The target is plastocyanin from Sulfitobacter.

Target sequence: MPTTFHKAAATFATVTLATSGSAVLAQTHDVMVLDQAFFPAVIYVDAGDTITFTNSSESSRTITAADKSWESEALSQGSSFSYVVDRSSSLVFTSSAGQGDGPYEGTISFDEPPLSE

Starting minibinder: NKKKKELLKILKIILEIIKPLKSLEMLKKLKEQYYPGEEEQRKIFNVLKALENEKEFNEVLDELVKSMGLENDPEIQKMKKKVKKAAKEFIKNQ

Predicted complex (target, then binder):
Amino acid sequence: MPTTFHKAAATFATVTLATSGSAVLAQTHDVMVLDQAFFPAVIYVDAGDTITFTNSSESSRTITAADKSWESEALSQGSSFSYVVDRSSSLVFTSSAGQGDGPYEGTISFDEPPLSE
Amino acid sequence: NKKKKELLKILKIILEIIKPLKSLEMLKKLKEQYYPGEEEQRKIFNVLKALENEKEFNEVLDELVKSMGLENDPEIQKMKKKVKKAAKEFIKNQ
């Protein structure tokens, strides 16, 4: 038995059986929910990806699809909500008003991301 | 007045991103998800790119404020100092 197997294999045995394929299917996009914006405000995804919203603002917040097809629970500071995207998903989502000037929007895109600088 | 509101928002967002950051690895993950195209987000990201070096960060932040013509505004200067302090604390803890 390879010696490197001991600690990494327990982790890999839980997840590993499909890791190469699963890595492509299981991409997660982290989004910070702030007082006045999402960061990043545009998330480039493929169908089947997950978006995880973490409320980093000081207010309790709800994240809502623009077409109202989905909505998070009220998220206290530090709490997260995950949504799995598909091709029918609303491309726009909003955060409830908090300490800002009101609600703000984020965008989901299935297009290829622009070239990075 | 409109530029001032925009800049205060940008500085507040930068501060809110830096404060919960615990490591350079978290910053790297945020950078990997950023793409150019959004002007406000680009200004924020350009500042955050410099976060690994205090001198560079301070220079980039000062240039942002100067480019918007607000380097002499006391409220902007107060918020800029808060952002610089948060960046210094993050870098110190790495």

Every structure and outcome here comes from a computed prediction of the interface, and none has been confirmed by experiment.

## Mutant 1: position 16

E16→K, in the binder's first helix, scores far below the starting design. E16 lies against target L34 and D35 and hydrogen bonds to the backbone of D35, which puts its negative charge close to that aspartate. Lysine looks like a natural partner for an acid, yet the mutant cannot be placed on the target reliably, so there are no new contacts to explain the drop. The starting design remains the current lead.

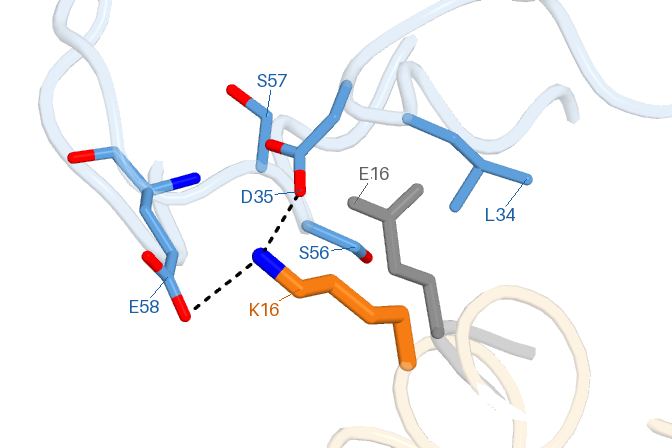
Binder E16→K beside target L34, D35 and E58, with the old side chain in gray, the new one in orange and target residues in blue. The close-ups each come from a single predicted structure, whose polar contacts are dashed; the description keeps to bonds found in a majority of the models.

## Mutant 2: position 16

E16→Q scores above the starting design and becomes the current lead. Glutamine keeps the packing on target L34 and D35 and the hydrogen bond to the D35 backbone, and adds one to the D35 side chain. The likely benefit is that an amide of nearly the same shape replaces charge repulsion with a hydrogen bond donor.

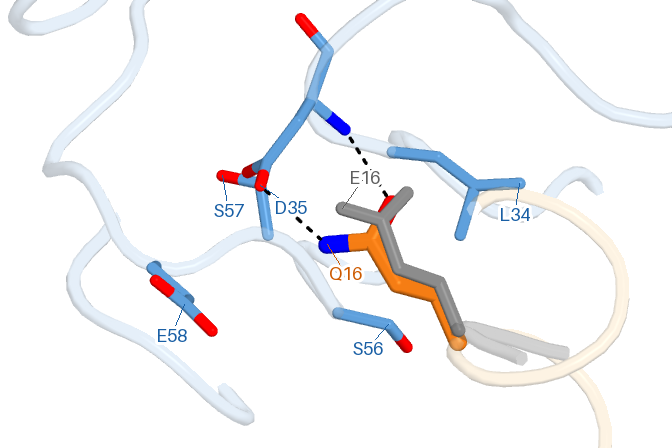
Binder E16→Q with target L34, D35 and S56 to E58.

## Mutant 3: position 38

E38→I is predicted to bind much more weakly than the current lead. In that lead, E38 sits in the loop between binder helices 2 and 3 and has no consistent partner. Isoleucine reaches target Y44 and P114, but contacts change elsewhere: binder I17, for example, loses target M32 and L34. The new hydrophobic contact may come at the expense of how helix 1 sits.

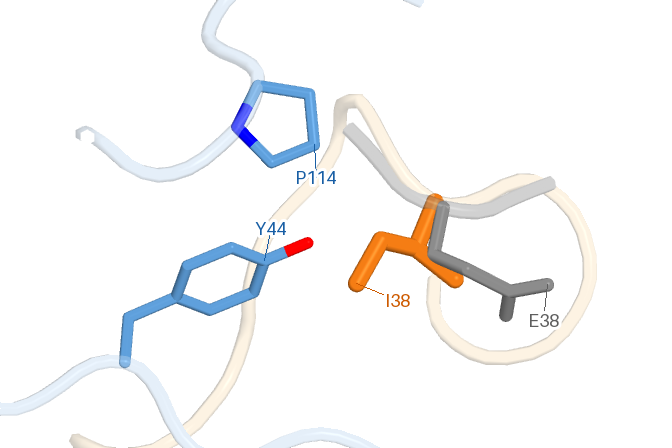
Binder E38→I near target Y44 and P114, with the old binder overlaid on the new pose.

## Mutant 4: position 33

Q33→S, in helix 2, is computed to be strongly unfavorable. Glutamine rests on target H29 and D30 and hydrogen bonds to the D30 backbone. Serine touches target P40 instead, and binder Q41 loses its hydrogen bond to the backbone of target F38. Serine is polar too, but probably too short to reach the strand carrying H29 and D30.

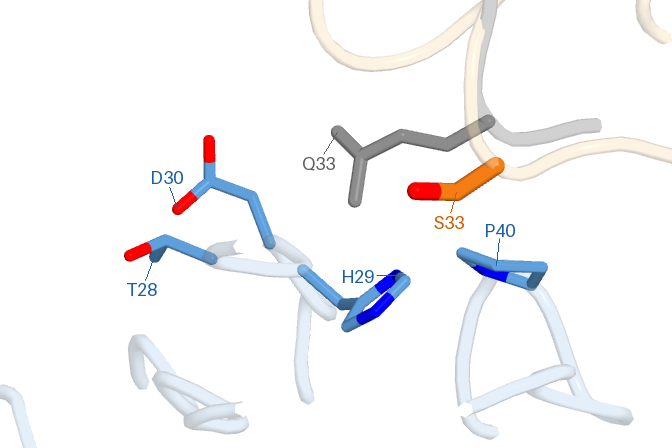
Binder Q33→S with target H29, D30 and P40.

## Mutant 5: positions 16 and 17

Together, Q16→K and I17→A score far below the current lead. K16 forms salt bridges with target D35 and E58 in place of glutamine's packing and hydrogen bonds. Next door, I17 covers target M32, L34 and F39, whereas alanine only grazes M32 and L34. Uncovering that hydrophobic patch is a plausible cost, but lysine also fares badly alone, so the drop cannot be pinned on alanine.

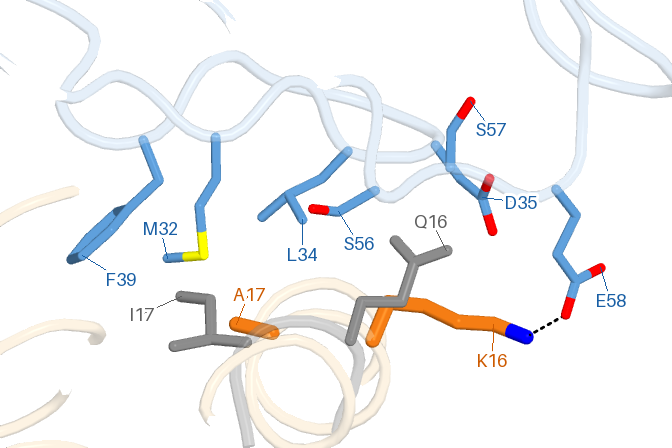
Binder Q16→K and I17→A with target M32, L34, D35, F39 and E58.

## Mutant 6: position 35

With Y35→W in the binder loop, predicted binding is much weaker. Tyrosine nestles against target Y44, P113 and P114, a set of rings well suited to an aromatic partner. Tryptophan finds no lasting contact, and neighboring binder P36 comes off target L115 and S116. The larger ring presumably does not fit the same space.

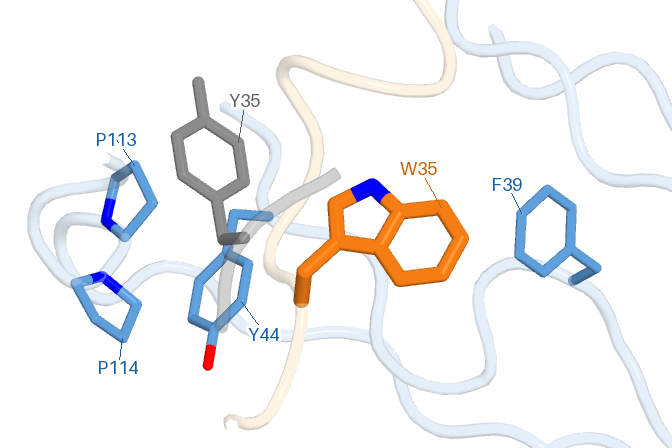
Binder Y35→W with target Y44, P113 and P114.

## Mutant 7: position 45

F45→D, in helix 3, scores below the current lead, though by less than the earlier losses. Phenylalanine packs against target F39, and aspartate holds no contact there. Binder L30 picks up target D30 and M32, while binder P36 loses target L115 and S116. A small charged group is probably a poor substitute for a ring beside the hydrophobic F39.

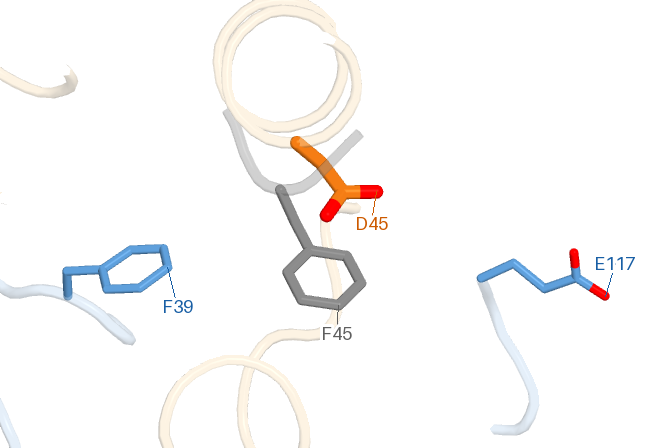
Binder F45→D with target F39 and E117.

## Mutant 8: position 16

Q16→Y is computed to be highly unfavorable. Tyrosine still lies on target L34 and D35, and adds packing and a hydrogen bond with target Q36. However, glutamine's hydrogen bonds to D35 disappear, the binder shifts, and its I17 loses target L34. This suggests that the bulky ring cannot be accommodated without disturbing the surrounding fit.

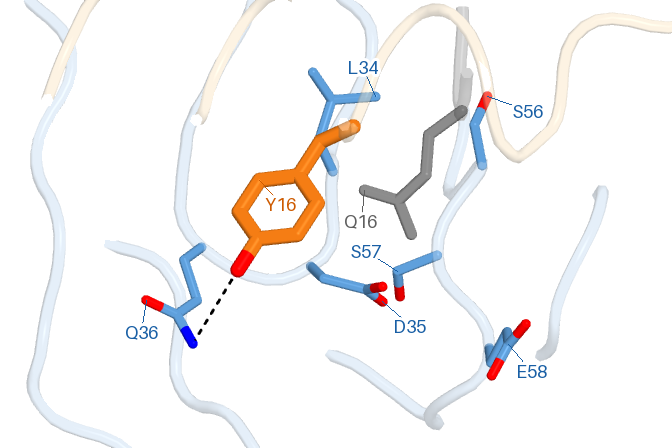
Binder Q16→Y with target L34, D35 and Q36.

## Mutant 9: position 49

K49→R scores about level with the current lead and is not carried forward. This helix 3 lysine only brushes target E117, and arginine makes no persistent contact. Exchanging one positive side chain for another at the edge of the interface apparently matters little.

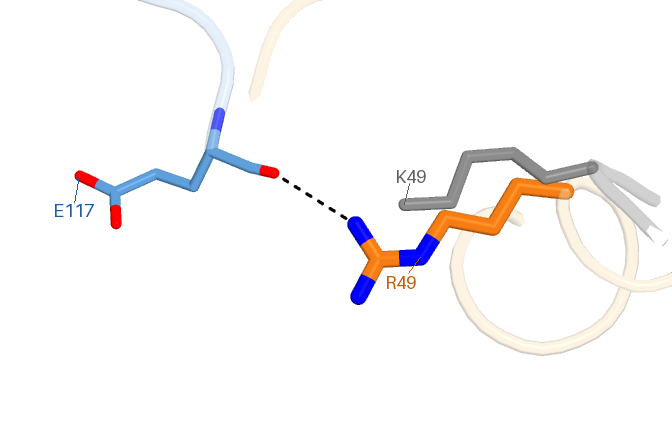
Binder K49→R with target E117.

## Mutant 10: positions 17 and 36

The pair I17→Y and P36→Y is predicted to bind far more weakly. Y17 keeps target M32 and F39 but loses L34. In the loop, proline's packing on target L115 and S116 gives way to tyrosine's glancing contact with target Y44 and P114, and binder Y35 loses P114. A poorer fit on the hydrophobic patch or a loop deprived of its rigid proline could each be responsible, and neither edit is tested alone.

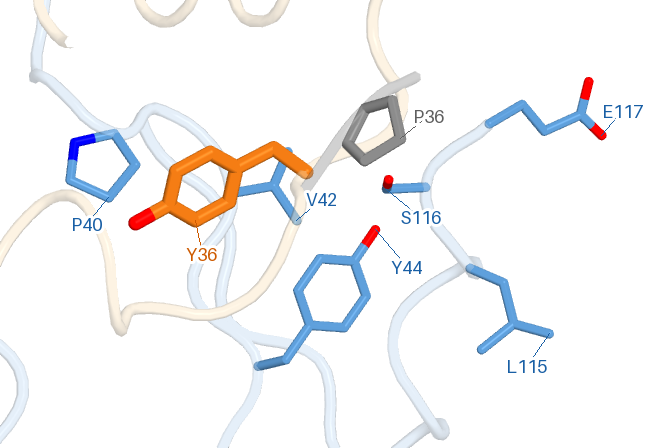
Binder P36→Y with target Y44, L115 and S116.

## Mutant 11: positions 16 and 41

Combining Q16→K with Q41→D gives a mutant that scores far below the current lead. Both glutamines hydrogen bond to the target backbone: Q16 at D35, and Q41, from helix 3, at F38 and A41. Q41 also packs against target F39 and A41. The mutant has no dependable binding position, so its contacts cannot be compared. Lysine at 16 has that effect alone, which leaves the role of D41 open.

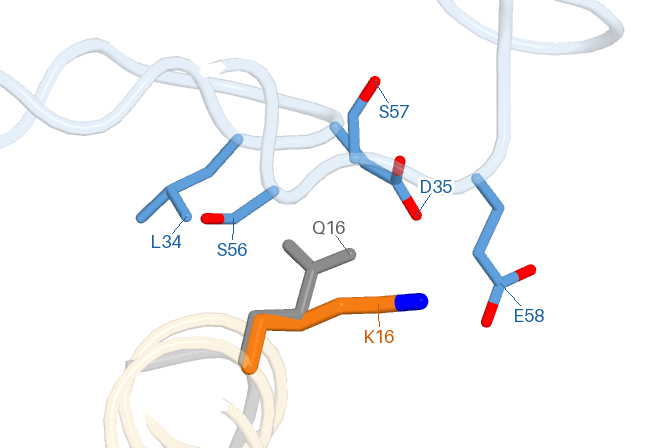
Binder Q16→K near target L34, D35 and E58, with the mutant overlaid on the earlier design's pose.

## Mutant 12: position 33

For Q33→I, the computed effect is strongly unfavorable. Isoleucine leaves target H29 and D30 for the hydrophobic F39 and P40, while binder Y35 and P36 lose target P114 and L115, respectively. Serine and isoleucine both abandon the same strand, which suggests that this position needs length together with a polar tip.

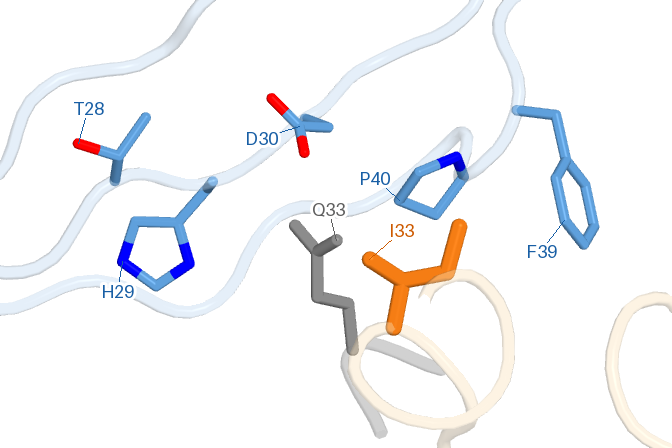
Binder Q33→I with target H29, D30, F39 and P40.

## Mutant 13: positions 12 and 17

K12→S with I17→E, both in helix 1, is predicted to bind much more weakly. The salt bridge from K12 to target D35 is gone and the binder docks differently. S12 now hydrogen bonds to the backbone of target P114, while E17 lies on target F39 and P40 and bonds to the A41 backbone. Losing a charge pair and putting an acid on a hydrophobic face could both undermine the original arrangement, but their shares cannot be separated.

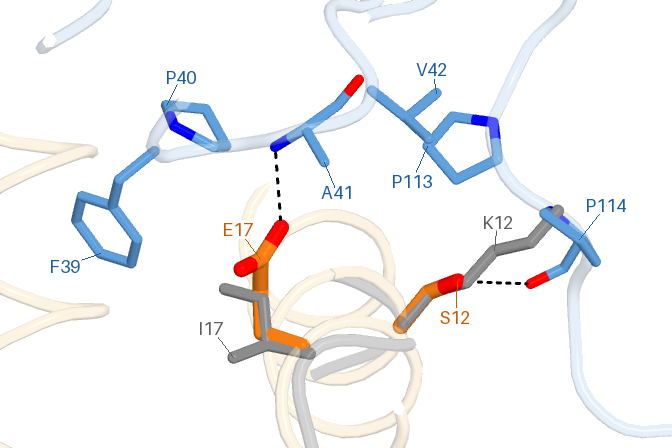
Binder K12→S and I17→E near target F39, P40, A41 and P114, with the old binder overlaid on the new pose.

## Mutant 14: positions 20 and 30

P20→R with L30→W scores above the current lead, and both edits join Q16 in the new lead. In helix 1, proline hardly reaches target M32 and S56. Arginine packs on target S56 and Q77, hydrogen bonds to Q77 and the S56 backbone, and forms a salt bridge with target E58.

In helix 2, leucine touches only target F39, whereas tryptophan spreads over M32, F39 and P40 and hydrogen bonds to the backbone of target D30. Each seems suited to its site, a long cation by polar loops and a broad ring on a hydrophobic patch, but the gain belongs to the pair.

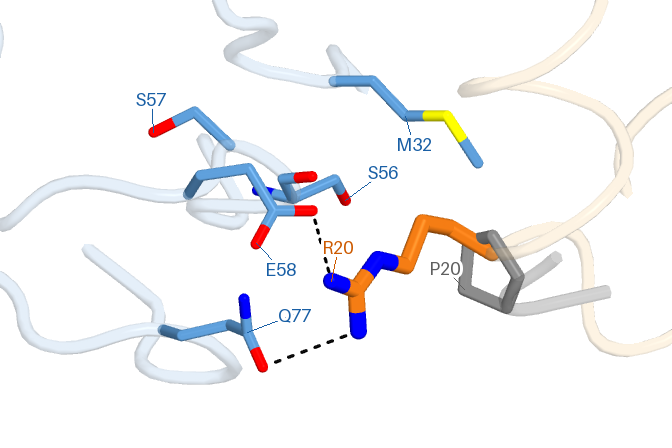
Binder P20→R with target S56, E58 and Q77.

## Mutant 15: position 34

Y34→I, at the start of the binder loop, is predicted to bind more tightly and is added to the current lead. Tyrosine contacts target F39, P40 and V42 and hydrogen bonds to the A41 backbone, and isoleucine keeps only F39 and P40. Those local losses do not explain an improvement. Among the changes elsewhere, binder P36 gains target L115 and S116 and binder I13 gains target A37, so the smaller side chain may let its surroundings settle better.

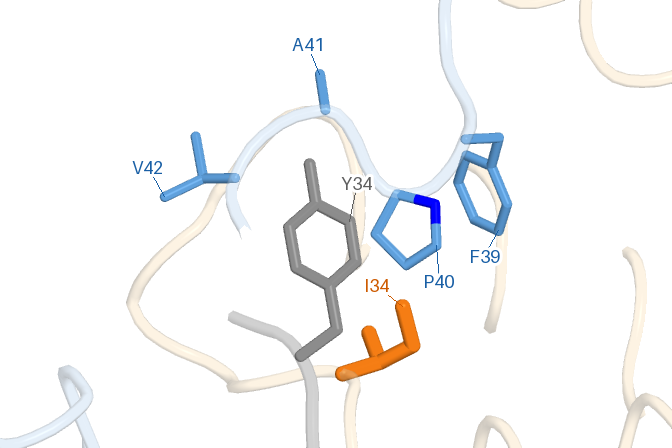
Binder Y34→I with target F39, P40, A41 and V42.

## Mutant 16: positions 38 and 41

E38→L plus Q41→I scores far below the current lead. In this lead, E38 packs on target V42, Y44 and P114 and hydrogen bonds to Y44, while Q41 lies on target F39 and P40 and bonds to the V42 backbone. Leucine has no stable contact and isoleucine keeps only F39. The binder shifts, and its R20 loses the bonds to target S56 and E58. Nonpolar side chains cannot supply the hydrogen bonds that probably help position this region.

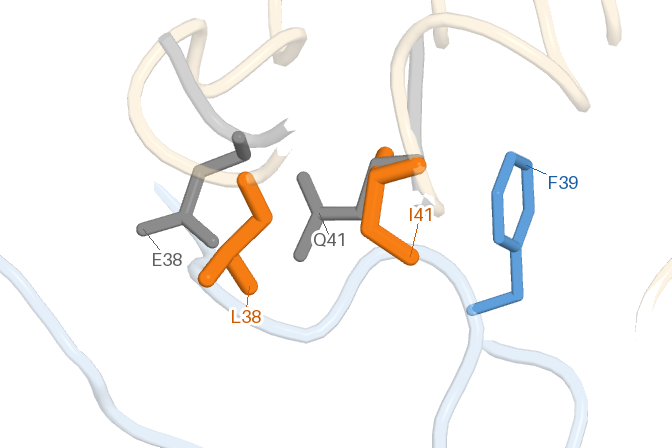
Binder E38→L and Q41→I near target F39, with the old binder overlaid on the new pose.

## Mutant 17: position 20

R20→S is computed to be very unfavorable. Serine rests on target M32 and gives up all of arginine's contacts with target S56, E58 and Q77. The binder loop also loses some of its hold on target P114 to S116. Since W30 is still present, this supports a contribution from arginine itself, likely through its reach and charge.

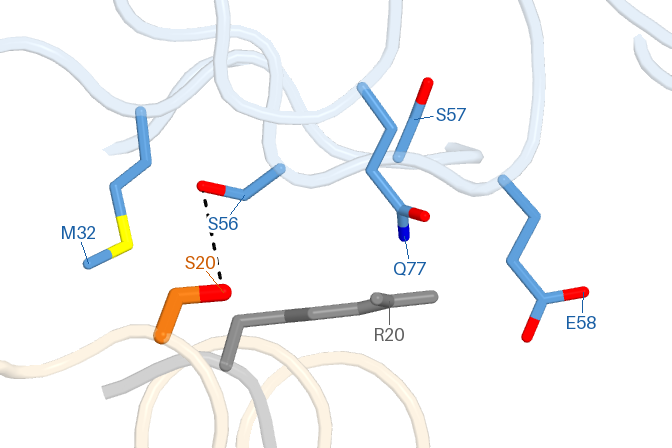
Binder R20→S with target M32, S56, E58 and Q77.

## The overall best design

The best design is mutant 15, which carries E16→Q, P20→R, L30→W and Y34→I. It scores far above the starting design, and its interface is predicted with confidence.

Final sequence: NKKKKELLKILKIILQIIKRLKSLEMLKKWKEQIYPGEEEQRKIFNVLKALENEKEFNEVLDELVKSMGLENDPEIQKMKKKVKKAAKEFIKNQ

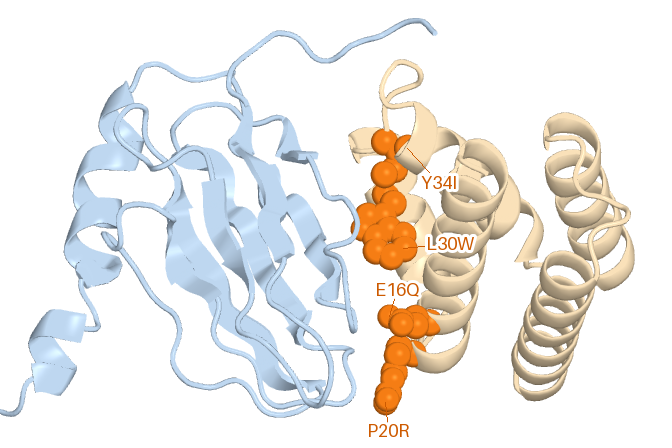
The final complex, with the target in pale blue, the binder in pale orange and the side chains that differ from the start as orange spheres.

## What this target wants

The predictions favor hydrophobic cover over target M32, L34, F39 and P40, supplied by binder I17, W30, I34 and I44. Of these, only I34 is tested by a single edit, and it does better than tyrosine. In the binder loop, Y35 and P36 fit against target Y44 and the stretch from P113 to S116.

Around that center, the predictions favor polar side chains of suitable length: a neutral amide at binder 16 beside target D35, arginine at 20 for target S56, E58 and Q77, and glutamine at 33 for the target's H29 strand. Binder E38 and Q41 add hydrogen bonds to target Y44 and the V42 backbone.

They disfavor lysine or tyrosine at binder 16, serine at 20, serine or isoleucine at 33, tryptophan at 35, isoleucine at 38 and aspartate at 45. Every mutant that replaces I17 or Q41 also scores far lower, though always alongside another edit. Several of these substitutions gain a local contact while others slip away, so judge each edit by its modelled effect on the whole interface.